Redesigning a nanobody against an integrase DNA-binding domain

The starting design was a 119-residue nanobody, modelled against an integrase DNA-binding domain-containing protein from Vibrionaceae. Its CDR3 loop lay along a target strand, while CDR2 rested on the neighbouring helices. Every structure and binding outcome here was computed, not measured.

Target sequence: MSITDKQLRAIANSNSYDGPSELNDGEGLIAKISPKANITFQYRCRFNGANKRFRIGKYPTTTLKNARQIHKRMLELRKEGRNPEIALTGETEFVTLKDCVDY

Starting nanobody: QVKLQESGGGLVQPGESLTLSCAVSVRSLSRFSFGWYRQAPGKQREMVASIIGLILLLYLDSVKGRFTVSRDNTKNTVKLQMNSLKPEDTAIYYCNADNLLNVDGDPYWGQGTQVTVSS

Predicted starting complex, target first:
């Protein structure tokens, strides 16, 4: 079930939150929600058997629309067989597309 | 601790250009995302341009083709080139930084620089 802007507004207007700590928007896009109702968008993925999480931004300055746009770009990196951590951070490793295809 | 300091704002005529700079005081820029946000009187702060990590660029639709965000890792600066400025671009512009791999932290903000495009 997709995240809605109405859900996020309701949560952000509160000073406390006792619901699920993560809401899923599909394909690894997550809204993580703290007990103080702070909302942070993340991309969660699996690459070479490891779980990875990347910060997208904090609601409401990062809107749901912005988060989905950024998520789409991160998903495209993974579909191209690129290591998302290397592609986003510039880590220098000897990793080629051939090495990633078997994943 | 990340400190951000903006510069380069000012008063210009429609159609003119400005370059904003953001000095970033960190040991290494490599794990940070940076952005420019703006807030006009009576409006909410909005994202103008962002660099997510090193390679993903995102722009507000109304500034695409006019504004360019870039980073210089050797000088620890993030820049916003603003071309073809319009009166609706008038706002306080803020530099922002997020640690891409620190998912629980708060974002960092500069104090802002005023850009005014005469009507």
């Amino acid at each position: 079930m997709s995240i809605t802007d109405k859900q996020l507004r309701a949560i952000a207007n509160s000073n406390s939150y006792d619901g699920p700590s993560e809401l899923n928007d599909g394909e690894g896009l997550i809204a993580k929600i703290s007990p103080k109702a702070n909302i942070t968008f993340q991309y969660r993925c699996r690459f070479n058997g490891a779980n990875k999480r990347f910060r997208i931004g904090k609601y409401p300055t990062t809107t749901l629309k912005n988060a989905r746009q950024i998520h789409k770009r991160m998903l495209e990196l993974r579909k191209e067989g690129r290591n998302p951590e290397i592609a986003l951070t510039g880590e220098t490793e000897f990793v080629t597309l051939k090495d990633c295809v078997d994943y | 601790q990340v400190k951000l300091q903006e510069s380069g704002g000012g008063l210009v005529q429609p159609g003119e250009s400005l370059t904003l700079s953001c000095a970033v005081s960190v040991r290494s820029l490599s794990r940070f995302s940076f952005g420019w946000y703006r807030q006009a009187p009576g409006k909410q702060r909005e994202m103008v341009a962002s660099i997510i990590g090193l390679i993903l660029l995102l722009y507000l639709d109304s500034v695409k083709g006019r504004f360019t965000v870039s980073r210089d890792n050797t000088k620890n600066t993030v820049k916003l080139q603003m071309n073809s400025l319009k009166p609706e671009d008038t706002a306080i512009y803020y530099c922002n930084a997020d640690n891409l791999l620190n998912v629980d932290g708060d974002p960092y903000w500069g104090q802002g620089t005023q850009v005014t495009v005469s009507s």

Residues are numbered sequentially along each chain, without an antibody numbering scheme. In CDR3, the binder's L100 paired backbones with the target's R55, and its D98, D104 and D106 formed salt bridges with the target's R55, K32 and K58. The greasy CDR2 covered the target's I70, R73, M74 and L77. Replacements always refer to the binder.

The first mutant combined S to R at position 33, in CDR1, with L to F at position 56, in CDR2. The serine had no steady contact, while the leucine packed against the target's R73, M74, L77 and L88. We'd expect this variant to bind more strongly than the start, and it became the best design so far. The pose shifted, with R33 hydrogen-bonding to the backbone of the target's I56, and F56's backbone to the target's R73. Arginine's reach may have helped, though neither replacement was tested alone.

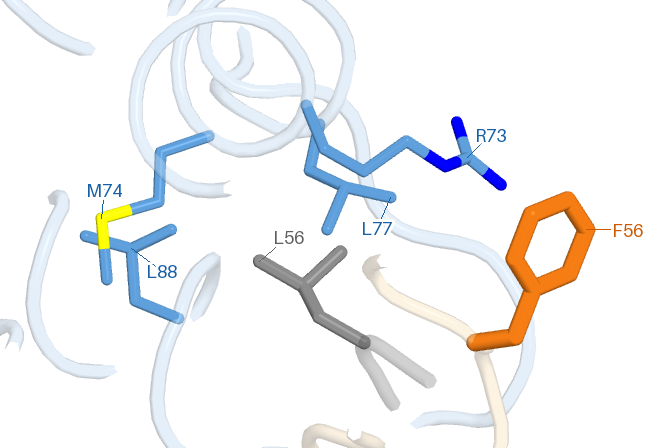
L to F at position 56 beside the target's R73, M74, L77 and L88, with the old side chain gray, the new one orange and target residues blue. Each close-up shows one of several predicted models, with close polar atoms joined by dashes; a bond that most other predictions lack is treated as absent in the text.

Next came L to T at position 57 and D to N at position 98. The leucine lay against the target's I70 and R73, and the aspartate paired with its R55. This form was predicted to perform worse than the best design so far. T57 made a backbone hydrogen bond to R73, and N98 hydrogen-bonded to R55. Losing hydrophobic cover, a charge pair or both could explain the drop.

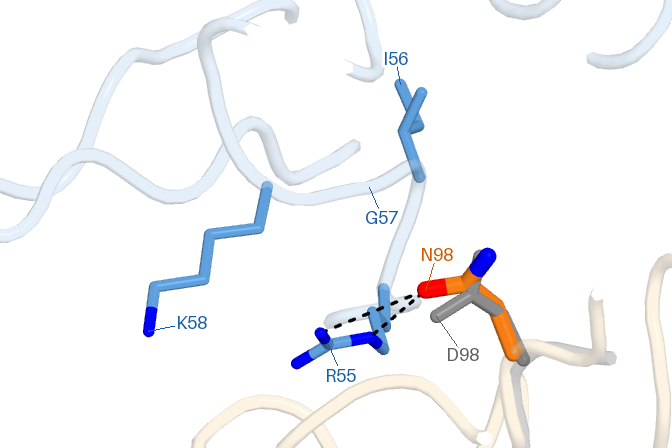
D to N at position 98, with the target's R55 and K58.

Another mutant paired D to N at position 98, the partner of the target's R55, with V to P at position 103. The valine sat across the target's Q42, R53, F54 and R55. In the model, this binder engaged less tightly than the best design so far. P103 touched only Q42 of those, and N98 again traded a salt bridge for a hydrogen bond, so the grip on the strand probably loosened.

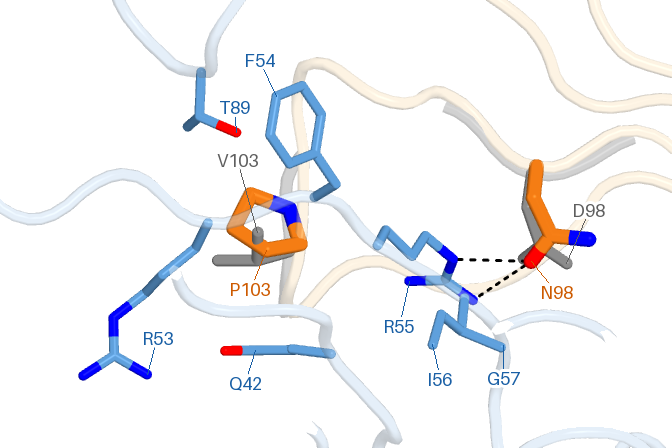
V to P at position 103 and D to N at position 98, with the target's Q42, R53, F54 and R55.

V to P at position 103, on the same target strands, was then joined by S to G at position 28, a CDR1 residue without steady contacts. The pair likely disfavored complex formation. Proline's backbone hydrogen-bonded to the target's Q42 and R55, and glycine found no partner. The pose shifted and binder residues 47, 55 and 56 lost helix contacts, which may have been the cost.

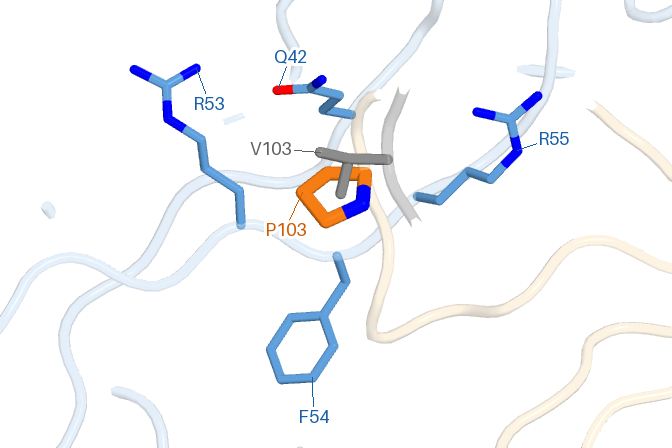
V to P at position 103, with the target's Q42, R53, F54 and R55.

L to F at position 57 and D to L at position 98 changed the residues touching the target's I70 and R73, and its R55, respectively. Against the best design so far, this mutant likely lost on binding by a wide margin. It could not be placed reliably, leaving no contacts to interpret. On chemical grounds, leucine offers an arginine neither charge nor hydrogen bonds.

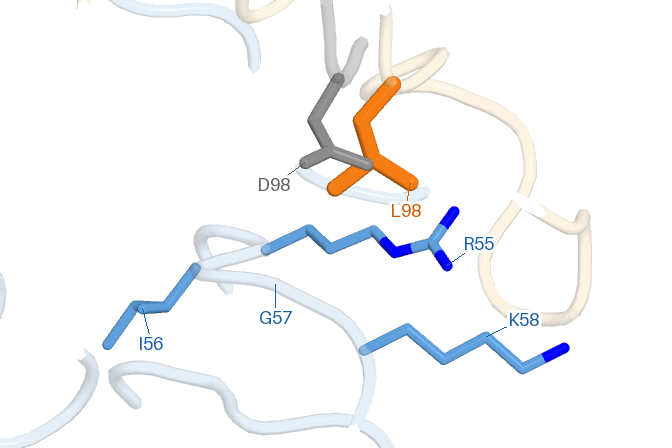
D to L at position 98, with the target's R55 and K58.

The next mutant carried I to R at position 52 and L to V at position 100. The isoleucine only grazed the target's L88, while the leucine packed against its F54 and paired backbones with R55. Together they appeared to compromise predicted binding severely, and no trustworthy pose emerged. A positive charge near the target's R73 may have been unwelcome, or valine too short.

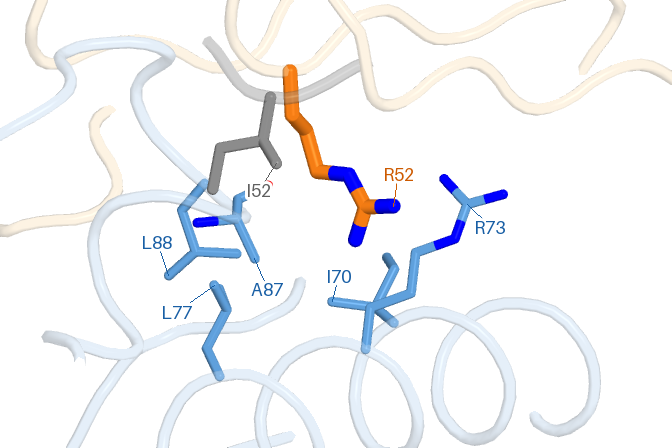
I to R at position 52, with the target's I70, R73 and L88.

I to M at position 52 was tried with V to P at position 103, again changing the residue near the target's L88 and the one across its Q42 and R53 to R55. We'd expect stronger binding here, and this became the best design so far. In a shifted pose, M52 packed against the target's I70, R73 and M74, while P103 hydrogen-bonded through its backbone to Q42 and R55. Flexible methionine plausibly fitted the helix well. Proline had also appeared in losing mutants, so its value was uncertain or depended on context.

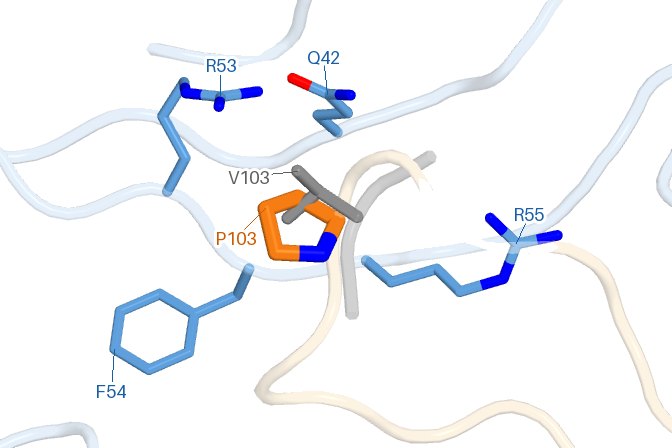
V to P at position 103, with the target's Q42, R53, F54 and R55.

Then came S to P at position 30 and D to N at position 106. The serine touched the target's T89, and the aspartate now barely reached its R55 and K58. This form was predicted to perform on a par with the best design so far and was not kept. P30 rested on the target's E91 and N106 stayed marginal, suggesting that little depended on either position.

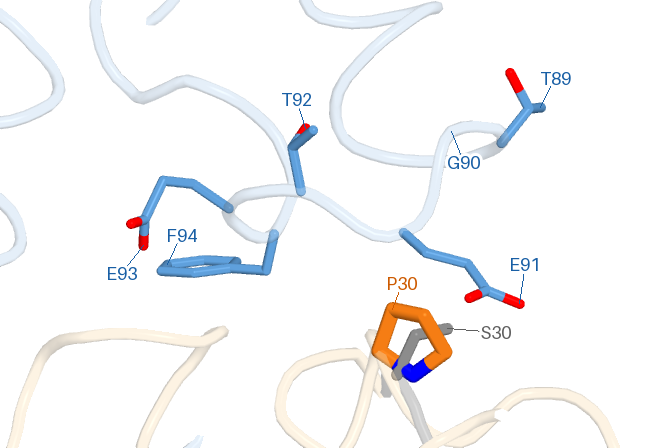
S to P at position 30, with the target's T89, G90 and E91.

I to D at position 55 and N to D at position 102 replaced residues that only brushed the target's R73 and R55, respectively. The resulting binder was modelled to engage more tightly and became the best design so far. D55 formed a salt bridge with R73, while D102 remained peripheral. The bridge was the likelier explanation, although added negative charge at either site could have suited this basic surface.

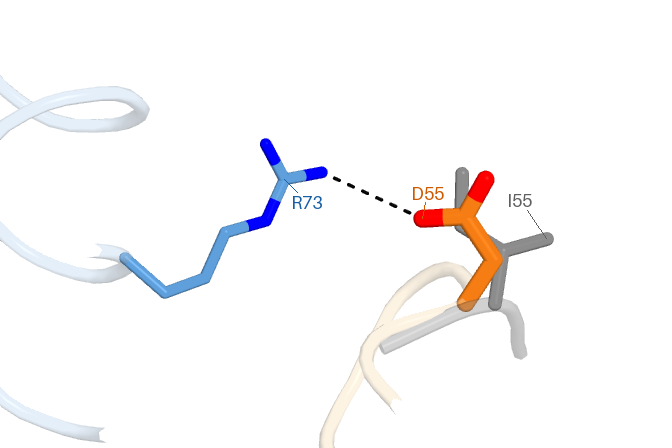
I to D at position 55, with the target's R73.

L to T at position 57 and D to N at position 98 returned on this background. The leucine now had no steady contact, while the aspartate still paired with the target's R55. This time the pair likely left complex formation unaffected, and it was not adopted. T57 stayed clear of the target and N98 hydrogen-bonded to R55. The earlier penalty may therefore have owed more to the leucine's packing than to the salt bridge.

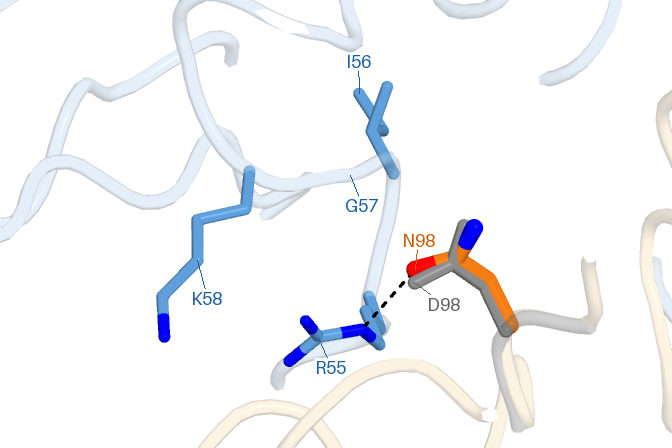
D to N at position 98, with the target's R55 and K58.

F to V at position 34 and L to R at position 54 changed residues with no steady hold on the target. The mutant likely won on binding and became the best design so far. V34 made no steady contact, but R54 hydrogen-bonded to the backbone of the target's G90, and the binder's S28 and R31 gained contacts with the target's E91 and T89. A long polar side chain seemed suited to that loop, though valine could have helped indirectly.

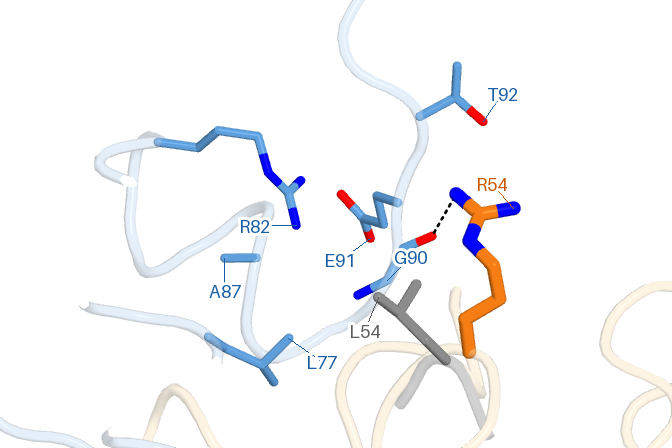
L to R at position 54, with the target's G90, E91 and T92.

L to F at position 100 came with D to N at position 102. The leucine paired backbones with the target's R55 and touched its T89, while the aspartate skimmed R55. The combination appeared to compromise predicted binding. F100 kept the pairing and also reached the target's L88, and N102 remained peripheral, but CDR1 lost hydrogen bonds to the target's E91. The larger ring may have displaced that loop, or the lost charge may have mattered.

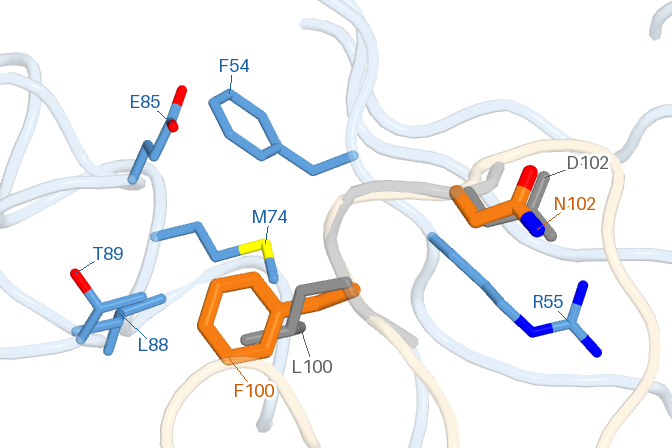
L to F at position 100 and D to N at position 102, with the target's F54, R55, L88 and T89.

Next were R to K at position 33 and P to M at position 103. The arginine hydrogen-bonded to the target's T62 and I56 backbone, and the proline's backbone to its Q42 and R55. We'd expect far weaker binding than for the best design so far. K33 lost the I56 bond, M103 lost the Q42 bond, and the pose shifted. Lysine probably could not reproduce arginine's spread of hydrogen bonds, and methionine may have loosened CDR3.

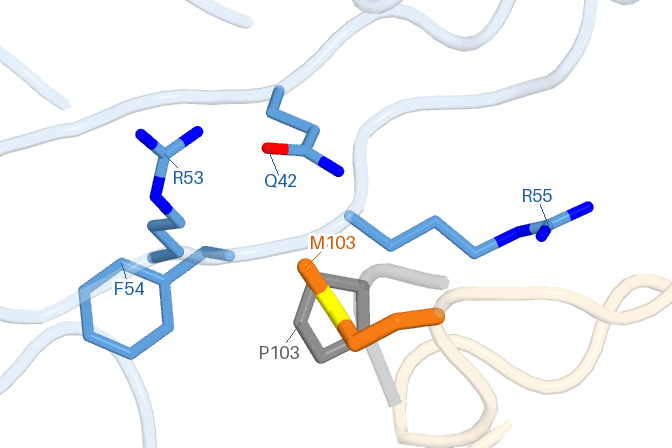
P to M at position 103, with the target's Q42, R53, F54 and R55.

D to S at position 55 and L to Y at position 58 replaced the salt-bridge partner of the target's R73 and a leucine resting on its Q69 and I70. This form was predicted to perform far worse. S55 merely touched the target's L77, and Y58 hydrogen-bonded to its N66 but left I70, as did the binder's M52. The new bond apparently could not repay the lost charge pair and hydrophobic cover.

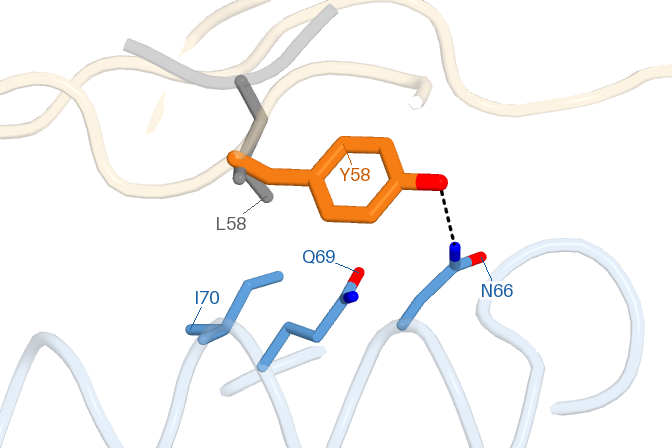
L to Y at position 58, with the target's N66, Q69 and I70.

F to E at position 56 accompanied P to T at position 103. The phenylalanine packed against the target's I70 and R73, and the proline against its Q42, R53 and F54. This binder was modelled to engage far less tightly. E56 made a backbone hydrogen bond to R73 but no salt bridge, and T103 lacked the Q42 bond. Swapping a ring for a charge beside hydrophobic I70 was a plausible contributor.

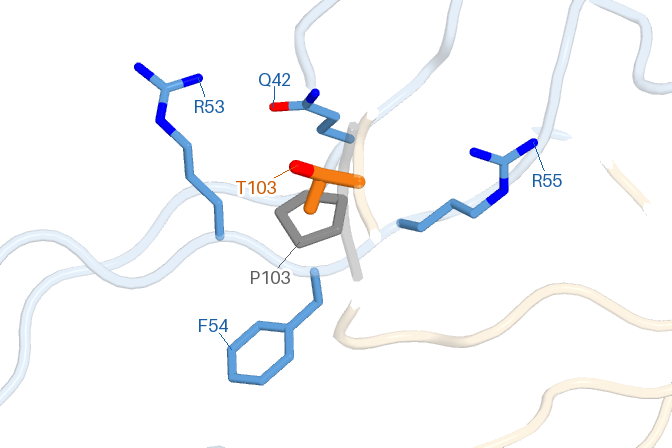
P to T at position 103, with the target's Q42, R53, F54 and R55.

R to N at position 54 and P to T at position 107 changed the residues contacting the target's G90 backbone and K58. They likely left complex formation unaffected and were not kept. N54 packed against G90, and T107 hydrogen-bonded to the target's R55. Either arginine was dispensable or the replacements offset each other.

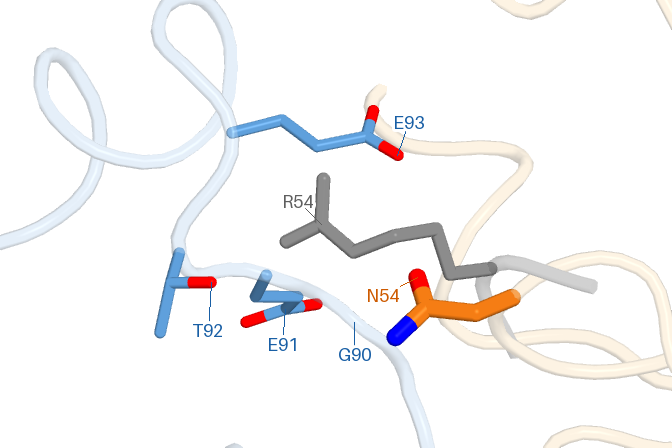
R to N at position 54, with the target's G90, E91 and T92.

The overall best design carried R33, V34, M52, R54, D55, F56, D102 and P103. It was predicted to bind far better than the start, with a confidently modelled interface.

Final nanobody: QVKLQESGGGLVQPGESLTLSCAVSVRSLSRFRVGWYRQAPGKQREMVASIMGRDFLLYLDSVKGRFTVSRDNTKNTVKLQMNSLKPEDTAIYYCNADNLLDPDGDPYWGQGTQVTVSS

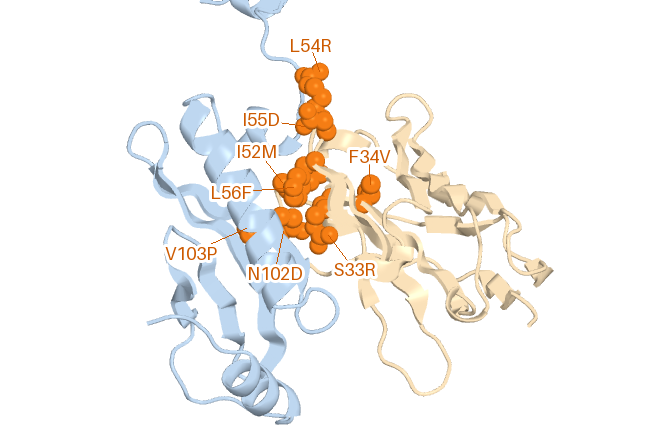
The final complex, with the target pale blue, the binder pale orange and side chains differing from the start as orange spheres.

For this target, the predictions favored hydrophobic packing on its I70 helix, from the binder's M52, F56 and L58, with an aspartate at 55 facing the target's R73. Along the target's R55 strand, they favored backbone hydrogen bonds from CDR3, with leucine at 100, aspartate or sometimes asparagine at 98 and, in the later poses, proline at 103. Arginine at 33 bridged the target's I56 and T62, while polar residues at 28, 30, 31 and 54 met its G90 and E91. Replacements to avoid, though each was judged with a partner, included a charge at 52 or 56, serine at 55, tyrosine at 58, leucine at 98, lysine at 33, valine or phenylalanine at 100, and methionine or threonine at 103.